Engineer: The target is an HPt domain-containing protein from a BD1-7 clade bacterium, possibly just one domain of it.

Target sequence: MTQPTVDDLALKELRAIMGEDFQLLVDTFVQDSQVRIESIKQAIEGLDAEALRVAAHSFKGSALNLSAGKLTELCRQLEQKGRDGTLEGAAQILMDIRTEYDAVRAHLRAE

Starting binder, an 81-residue minibinder: MRELLRKVAKYAIQRLIPEGSDEEIEKILDAVENGPSEEDAMAYIERVLDKVPPPPNPPIPREQMLELLRIIVRKYKKLKQ

Predicted complex (target, then binder):
């Protein structure tokens, strides 16, 4: 079984608590994520494992705090590659991140 | 309810002070959750930020993250009512 894209119960409770302000949270997460994904891409293209580690670590924290478990795990894998000093397989994981991010974004905006 | 607000607050705080220690982050979270007023909580947060160099090229403007924190402080005050 794959991890869920987002914890639906937690998301429903968060929408209820935030009300109209939920849109700002979603917009902020989307803005932040787009920058982080671009940073990961640039780190991979530049063969910069430390930049990859830093960008992946930051995105992992964002995903974790928003309860996006699958995205969190993909970011953890990239962070580890950066720690190991390798870019091998990183481009494929970034492709998986883009797919999962699109799913997370659609889920957050579907309400 | 309180735990979900805490996660959102932590998200915002970590974007404002990415090199902040767990202890520093916890102090700010306490001010967000338990501060005596919105004004006092936000004043404390801004005093902490005045002592920390801003990150270069932040993806989200500081004011947007502070607005998220202000919203969360207000939500906590409503929970106490």
């Amino acid at each position: 079984m794959t991890q869920p894209t987002v914890d639906d119960l937690a998301l429903k409770e968060l929408r209820a608590i935030m009300g109209e302000d939920f849109q700002l949270l979603v917009d902020t997460f989307v803005q932040d994520s787009q920058v982080r994904i671009e940073s990961i891409k640039q780190a991979i293209e530049g063969l910069d494992a430390e930049a990859l580690r830093v960008a992946a670590h930051s995105f992992k924290g964002s995903a974790l705090n928003l309860s996006a478990g699958k995205l969190t795990e993909l970011c953890r894998q990239l962070e580890q590659k950066g720690r190991d000093g390798t870019l091998e397989g990183a481009a494929q994981i970034l492709m998986d991140i883009r797919t999962e991010y699109d799913a997370v974004r659609a889920h957050l905006r579907a309400e | 309810m309180r735990e979900l607000l805490r996660k959102v607050a932590k998200y915002a705080i970590q974007r404002l002070i990415p090199e902040g220690s767990d202890e520093e982050i916890e102090k700010i979270l306490d001010a967000v959750e338990n501060g005596p007023s919105e004004e006092d909580a936000m004043a404390y947060i801004e005093r902490v930020l005045d002592k920390v160099p801003p990150p270069p090229n932040p993806p989200i403007p500081r004011e947007q993250m502070l607005e998220l924190l202000r919203i969360i402080v207000r939500k906590y005050k409503k929970l106490k009512q």

How does it sit?

Analyst: Binder helix 1 runs from the target's Ala10, Glu13, Leu14 and Ile17 toward its Asp32, Ser62 and Asn65. A binder loop carrying Pro59 and Ile60 covers target Thr28, Gln31, Asp32 and Val35, while helix 4 lies along target Met18, Asp21, Leu24 and Leu25. All structures and changes in binding here are computed, with none measured.

Engineer: The first step is p.Met1Ser. The binder's Met1 rests against target Ile17. What happens?

Analyst: Predicted affinity increases, making this the incumbent. Ser1 hydrogen-bonds to target Glu13 through both side chain and backbone. A small polar residue probably suits a chain end beside a carboxylate.

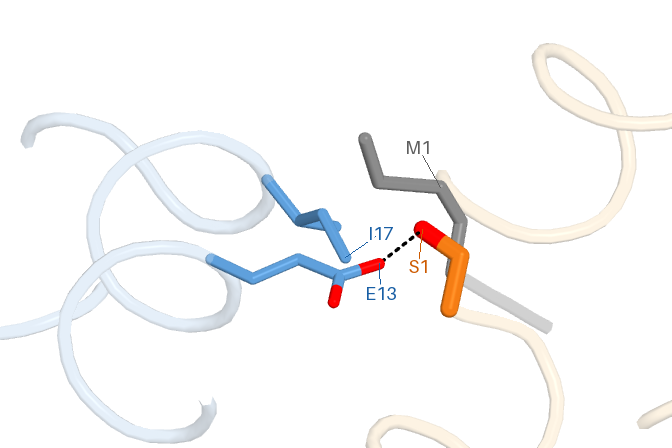
The edit p.Met1Ser near target Glu13 and Ile17, with the old side chain gray, the new one orange and target residues blue. Throughout, dashed lines are the polar contacts of just the one model drawn; a bond that most other predictions lack is treated as absent in the text.

Engineer: And p.Arg15Leu/p.Ile60Val? Arg15 forms a salt bridge with target Asp32 and hydrogen bonds with Ser58 and Ser62, but lies near the like-charged Arg36. Ile60 touches target Thr28, Gln31 and Asp32.

Analyst: The pair is predicted to be neutral and is not kept. Leu15 lies against Asp32, and Val60 retains Thr28 and Asp32. Relief from charge repulsion may offset the lost polar bonds.

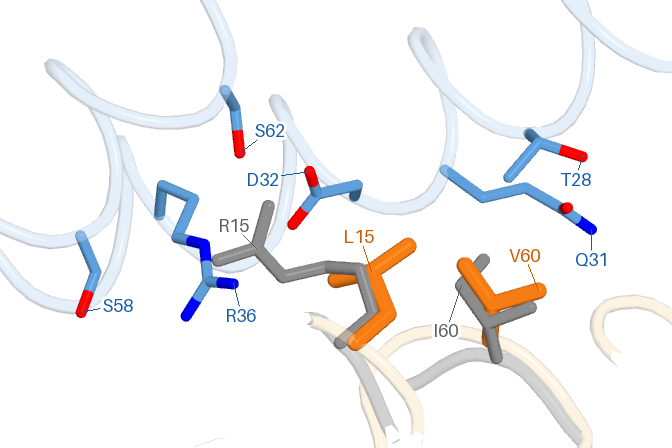
The edits p.Arg15Leu/p.Ile60Val with target Thr28, Gln31, Asp32, Arg36, Ser58 and Ser62.

Engineer: What about p.Tyr11Val/p.Ile71Met? Tyr11 sits among target Leu25, Thr28, Phe29, Ser62, Asn65 and Leu66 and hydrogen-bonds to Asp32. Ile71 touches target Asp21.

Analyst: This design is far less likely to bind, by the model, and is dropped. No reliable placement emerges. Valine probably cannot fill the space the ring occupies, though Met71 may share the blame.

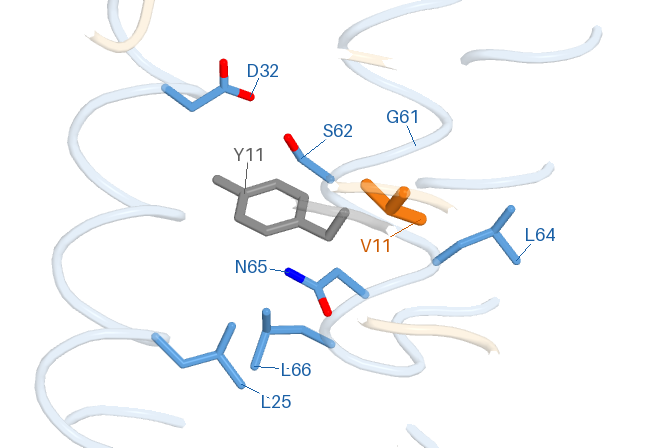
The edit p.Tyr11Val with target Leu25, Asp32, Ser62, Asn65 and Leu66.

Engineer: Take p.Ile60Val alone, where isoleucine covers target Thr28, Gln31 and Asp32.

Analyst: Predicted affinity holds steady, and so does the incumbent. Valine reaches the same residues, so isoleucine's extra carbon seems dispensable.

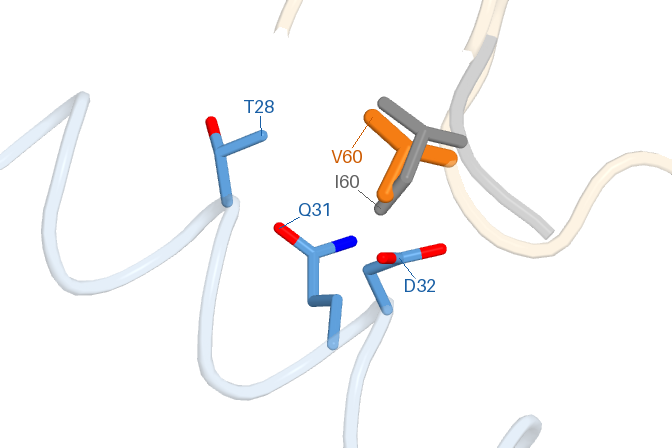
The edit p.Ile60Val with target Thr28, Gln31 and Asp32.

Engineer: Next is p.Ile60Arg/p.Lys75Met. Ile60 sits as before. Lys75 lies against target Ile17 and Met18, hydrogen-bonds to their backbone and forms a salt bridge with Asp21.

Analyst: Together they are predicted to impair binding severely, so neither stays. Arg60 hydrogen-bonds to Gln31 but leaves Asp32, while Met75 keeps only the packing. Losing the polar bonds at 75 or the compact side chain at 60 could explain it.

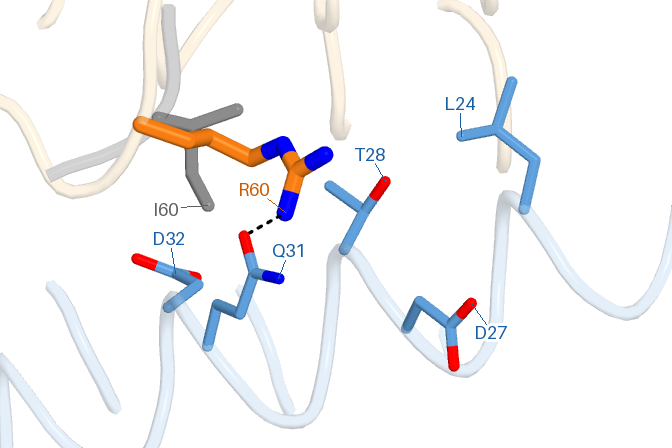
The edit p.Ile60Arg with target Leu24, Asp27, Thr28, Gln31 and Asp32.

Engineer: How does p.Leu4Met/p.Lys10Arg fare? Leu4 contacts target Ala10, Glu13 and Leu14, and Lys10 only grazes target Asn65.

Analyst: The design is about as likely to bind, by the model, and the incumbent stands. Met4 covers the same patch, and Arg10 settles against Asn65. Both edits conserve the chemistry, which may be why little changes.

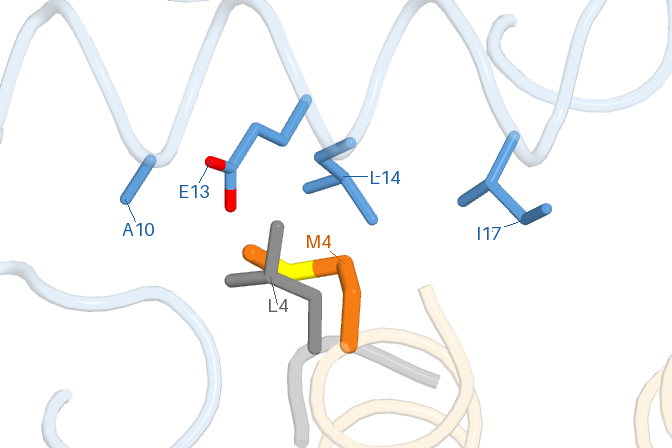
The edit p.Leu4Met with target Ala10, Glu13, Leu14 and Ile17.

Engineer: Now p.Lys10Arg/p.Leu68Asn, with Lys10 again brushing target Asn65 and Leu68 against target Leu25.

Analyst: Predicted affinity decreases sharply, and the pair is discarded. The model finds no dependable arrangement for the complex. Arg10 is tolerated in the previous step, so suspicion falls on Asn68, a polar amide facing a hydrophobic surface.

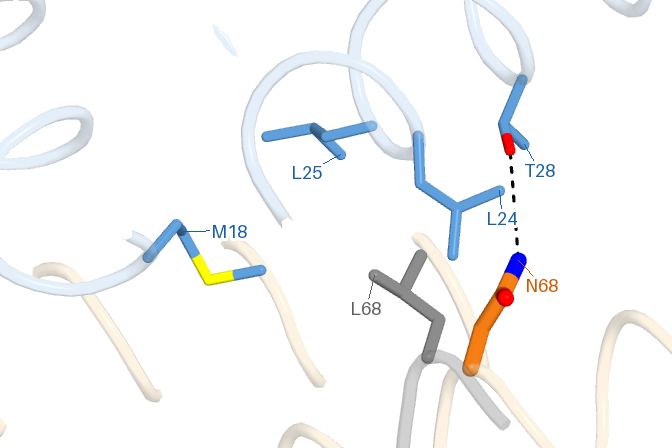
The edit p.Leu68Asn with target Met18, Leu24, Leu25 and Thr28.

Engineer: What does p.Leu4Ile do where leucine meets target Ala10, Glu13 and Leu14?

Analyst: It is predicted to be neutral and is left out. Ile4 adds target Ile17 to those contacts, while binder Val8 loses target Leu14. The site seems to accept hydrophobic side chains of differing shape.

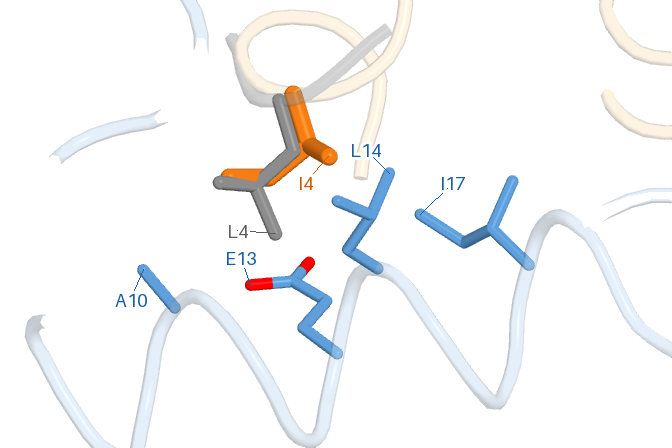
The edit p.Leu4Ile with target Ala10, Glu13, Leu14 and Ile17.

Engineer: Consider p.Gln14Tyr/p.Ile60Gln. The binder's Gln14 hydrogen-bonds to target Asn65, and Ile60 spans target Thr28, Gln31 and Asp32.

Analyst: The combination is predicted to be strongly deleterious and is set aside. Tyr14 hardly reaches Asn65. Gln60 bonds to the Thr28 backbone but leaves Asp32, and binder Tyr11 loses its hydrogen bond to that aspartate. Either edit could be responsible, since each replaces a side chain that apparently fits.

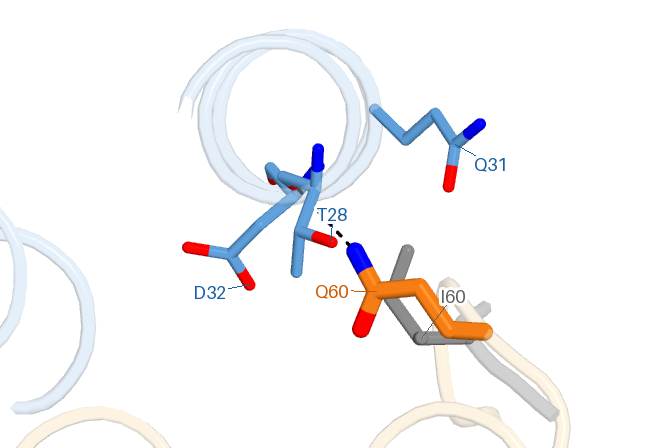
The edit p.Ile60Gln with target Thr28, Gln31 and Asp32.

Engineer: Then p.Asn34Lys/p.Lys75His. Asn34, in binder helix 2, has no lasting target contact. Lys75 engages target Ile17, Met18 and Asp21.

Analyst: This design is more likely to bind, by the model, and becomes the incumbent. His75 packs against Ile17 and Met18 and hydrogen-bonds to Asp21 and the Ile17 backbone. Binder Leu68 also gains target Leu24 and Thr28. A polar ring may suit this mixed surface, but Lys34, though it makes no steady contact, could contribute indirectly.

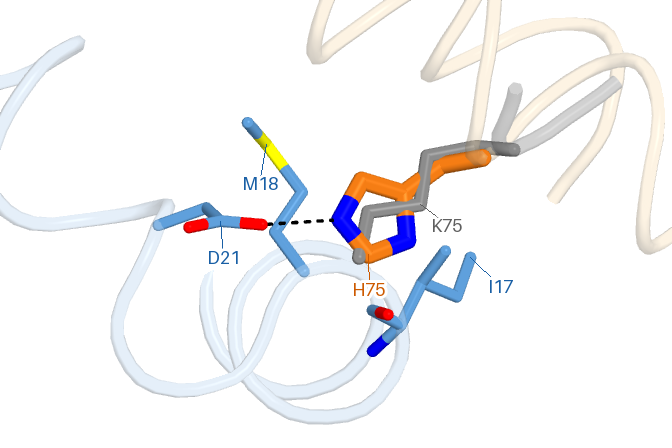
The edit p.Lys75His with target Ile17, Met18 and Asp21.

Engineer: What follows from p.Ser1Tyr/p.Lys7His? Ser1 hydrogen-bonds to target Glu13, and Lys7 skims target Leu64, Asn65 and Ser67.

Analyst: A large decrease in predicted affinity, so the incumbent remains. Tyr1 leans on target Glu13 and Ile17 without hydrogen bonding, and His7 touches Asn65. Losing the Glu13 bonds is a plausible cause, consistent with the first step, although His7 is not cleared.

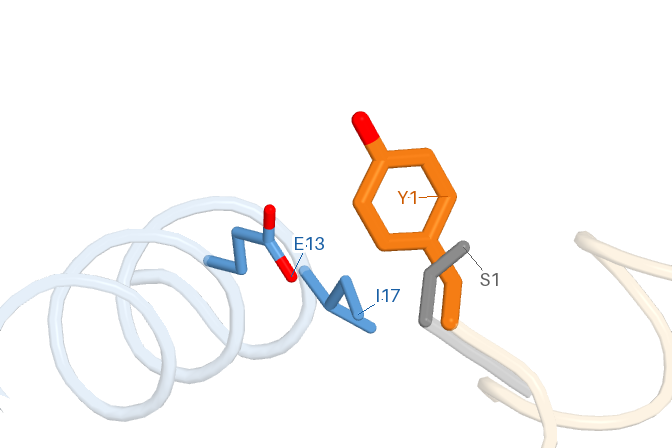
The edit p.Ser1Tyr with target Glu13 and Ile17.

Engineer: And p.Tyr11Phe/p.Arg15Leu? Tyr11 fills the site around target Leu25, Phe29 and Leu66. It hydrogen-bonds to target Asp32, with which Arg15 forms a salt bridge near target Arg36.

Analyst: These are predicted to improve binding, and both join the incumbent. Phe11 keeps the ring's contacts and also packs against target Thr28 and Asp32, while Leu15 lies on Asp32. Packing apparently can replace both polar bonds, and the repulsion from Arg36 is gone. Leu15's earlier neutral pairing hints at a role for Phe11, but neither is tested alone.

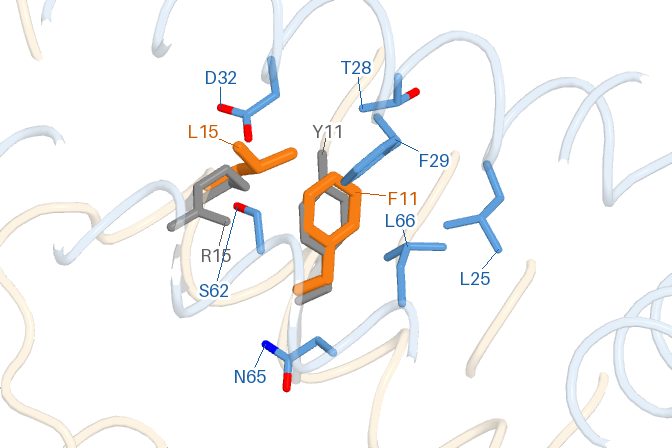
The edits p.Tyr11Phe/p.Arg15Leu with target Leu25, Thr28, Phe29, Asp32, Ser62, Asn65 and Leu66.

Engineer: How does p.Ile60Val behave in this background, where Ile60 still meets target Thr28, Gln31 and Asp32?

Analyst: It is again predicted to be neutral and is not adopted. Val60 preserves those contacts, presumably because it is similarly branched and nonpolar.

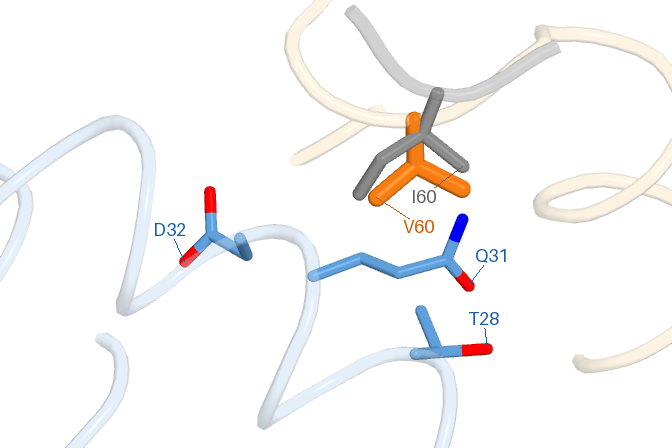
The edit p.Ile60Val beside target Thr28, Gln31 and Asp32.

Engineer: Next comes p.Pro59Trp/p.His75Ile. Pro59 touches target Val35. His75 packs against target Ile17 and Met18 and hydrogen-bonds to Ile17 and Asp21.

Analyst: Predicted affinity decreases, and the pair is rejected. Trp59 still meets Val35, and Ile75 still meets Ile17 and Met18. Isoleucine's side chain cannot hydrogen-bond, which is the likelier cost, though this step cannot separate the edits.

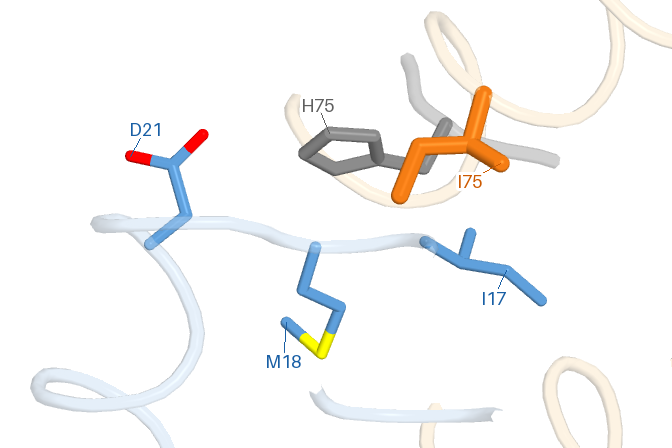
The edit p.His75Ile with target Ile17, Met18 and Asp21.

Engineer: What of p.Lys51Ala/p.Ile60Val? Lys51, in binder helix 3, makes no steady target contact, and Ile60 has its usual partners.

Analyst: Predicted binding is essentially unchanged, as is the incumbent. Ala51 stays off the interface and Val60 keeps target Thr28, Gln31 and Asp32, suggesting that the lysine matters little.

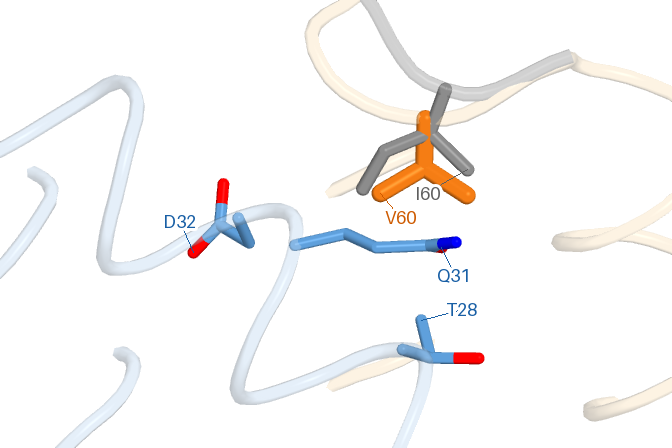
The edit p.Ile60Val against target Thr28, Gln31 and Asp32.

Engineer: And p.Pro59Trp by itself, replacing the proline on target Val35?

Analyst: It is predicted to be neutral, so proline stays. The larger ring finds only Val35 as well. That points to Ile75 as the cause of the decrease when the two are paired.

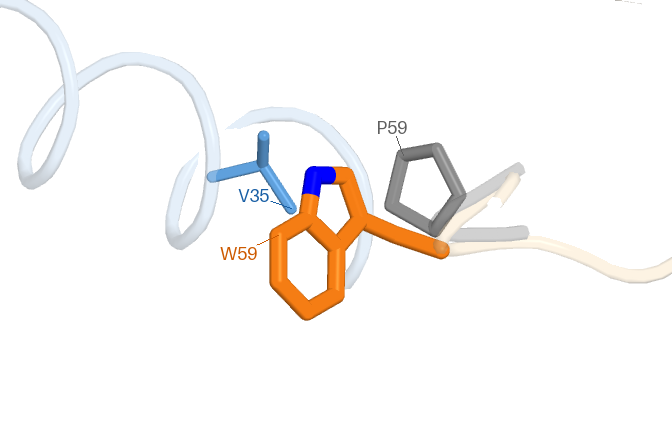
The edit p.Pro59Trp with target Val35.

Engineer: Take p.Lys7Gly/p.Ile60Thr. Lys7 now rests on target Asn65, and Ile60 on target Thr28, Gln31 and Asp32.

Analyst: The design is much less likely to bind, by the model, and is not retained. Both new residues make only glancing contact. Threonine is about valine's size, so its polarity may be the trouble, but glycine could also destabilize helix 1.

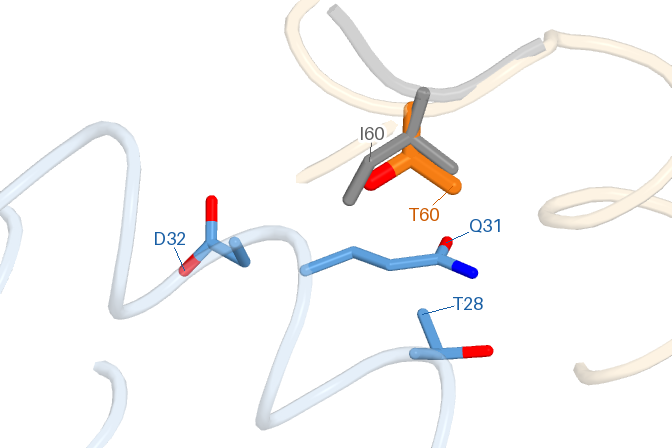
The edit p.Ile60Thr with target Thr28, Gln31 and Asp32.

Engineer: What about p.His75Val, at the histidine that engages target Ile17, Met18 and Asp21?

Analyst: It is predicted to be deleterious, so histidine stays. Val75 touches only Ile17, losing Met18 and the hydrogen bonds. Together with the methionine and isoleucine variants, this suggests that hydrophobic contact alone is insufficient here.

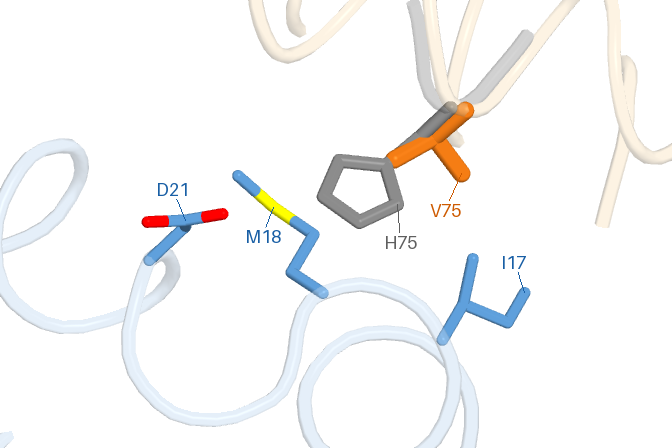
The edit p.His75Val with target Ile17, Met18 and Asp21.

Engineer: And p.Leu5Ala, where Leu5 lies against target Ile17?

Analyst: That is predicted to impair binding greatly and is dropped. Ala5 has no steady target contact. It is probably too short to cover Ile17, so a modest-looking contact appears to matter a great deal.

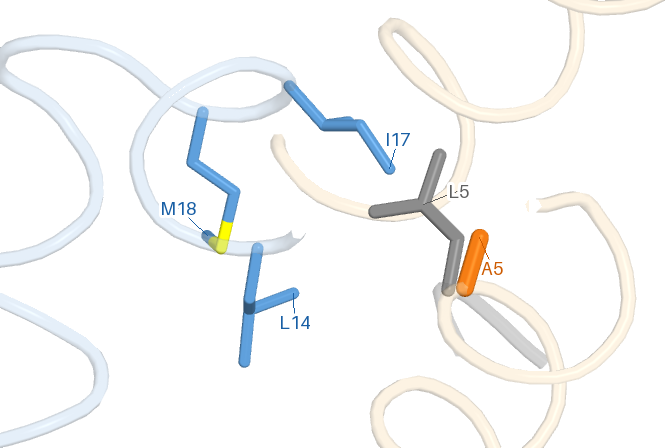
The edit p.Leu5Ala with target Leu14, Ile17 and Met18.

Engineer: Which design is best overall?

Analyst: The incumbent carrying p.Met1Ser/p.Tyr11Phe/p.Arg15Leu/p.Asn34Lys/p.Lys75His. By the model, it is far more likely to bind than the starting design, and its interface is predicted with confidence.

Final sequence: SRELLRKVAKFAIQLLIPEGSDEEIEKILDAVEKGPSEEDAMAYIERVLDKVPPPPNPPIPREQMLELLRIIVRHYKKLKQ

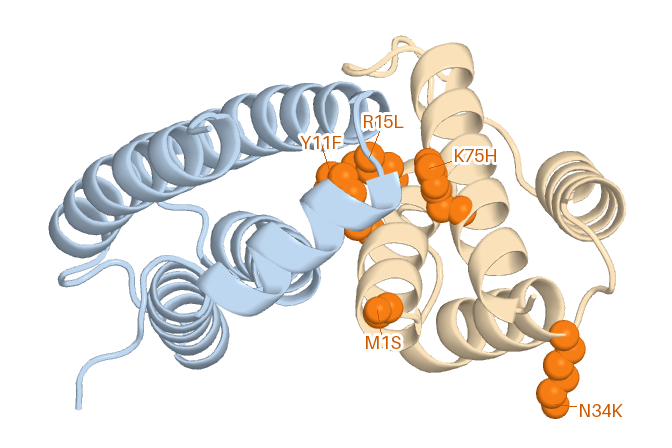
The whole final complex, with the target pale blue, the binder pale orange and side chains that differ from the start as orange spheres.

Engineer: So what does this target want from a binder?

Analyst: The predictions favor a hydrophobic center with polar contacts at its edges. The center is an aromatic ring at binder position 11, among target Leu25, Phe29 and Leu66, with phenylalanine doing best alongside Leu15. Leucine at 5 covers target Ile17, and leucine at 68 covers target Leu24 and Leu25. Position 60 takes isoleucine or valine over target Thr28, Gln31 and Asp32.

At the edges, they favor serine at 1 for target Glu13, and at 75 a residue such as histidine that both packs and hydrogen-bonds around target Ile17, Met18 and Asp21. Binder Gln14 is worth keeping for target Asn65, though its evidence comes from a paired edit. Positions 4 and 59 tolerate the hydrophobic replacements tried.

The clearest things to avoid, by the model, are shortening Leu5 and making position 75 purely hydrophobic. With less certainty, because the edits come in pairs, the predictions also disfavor a small residue at 11, polar residues at 60 or 68, a bulky residue at 1, and glycine or histidine at 7.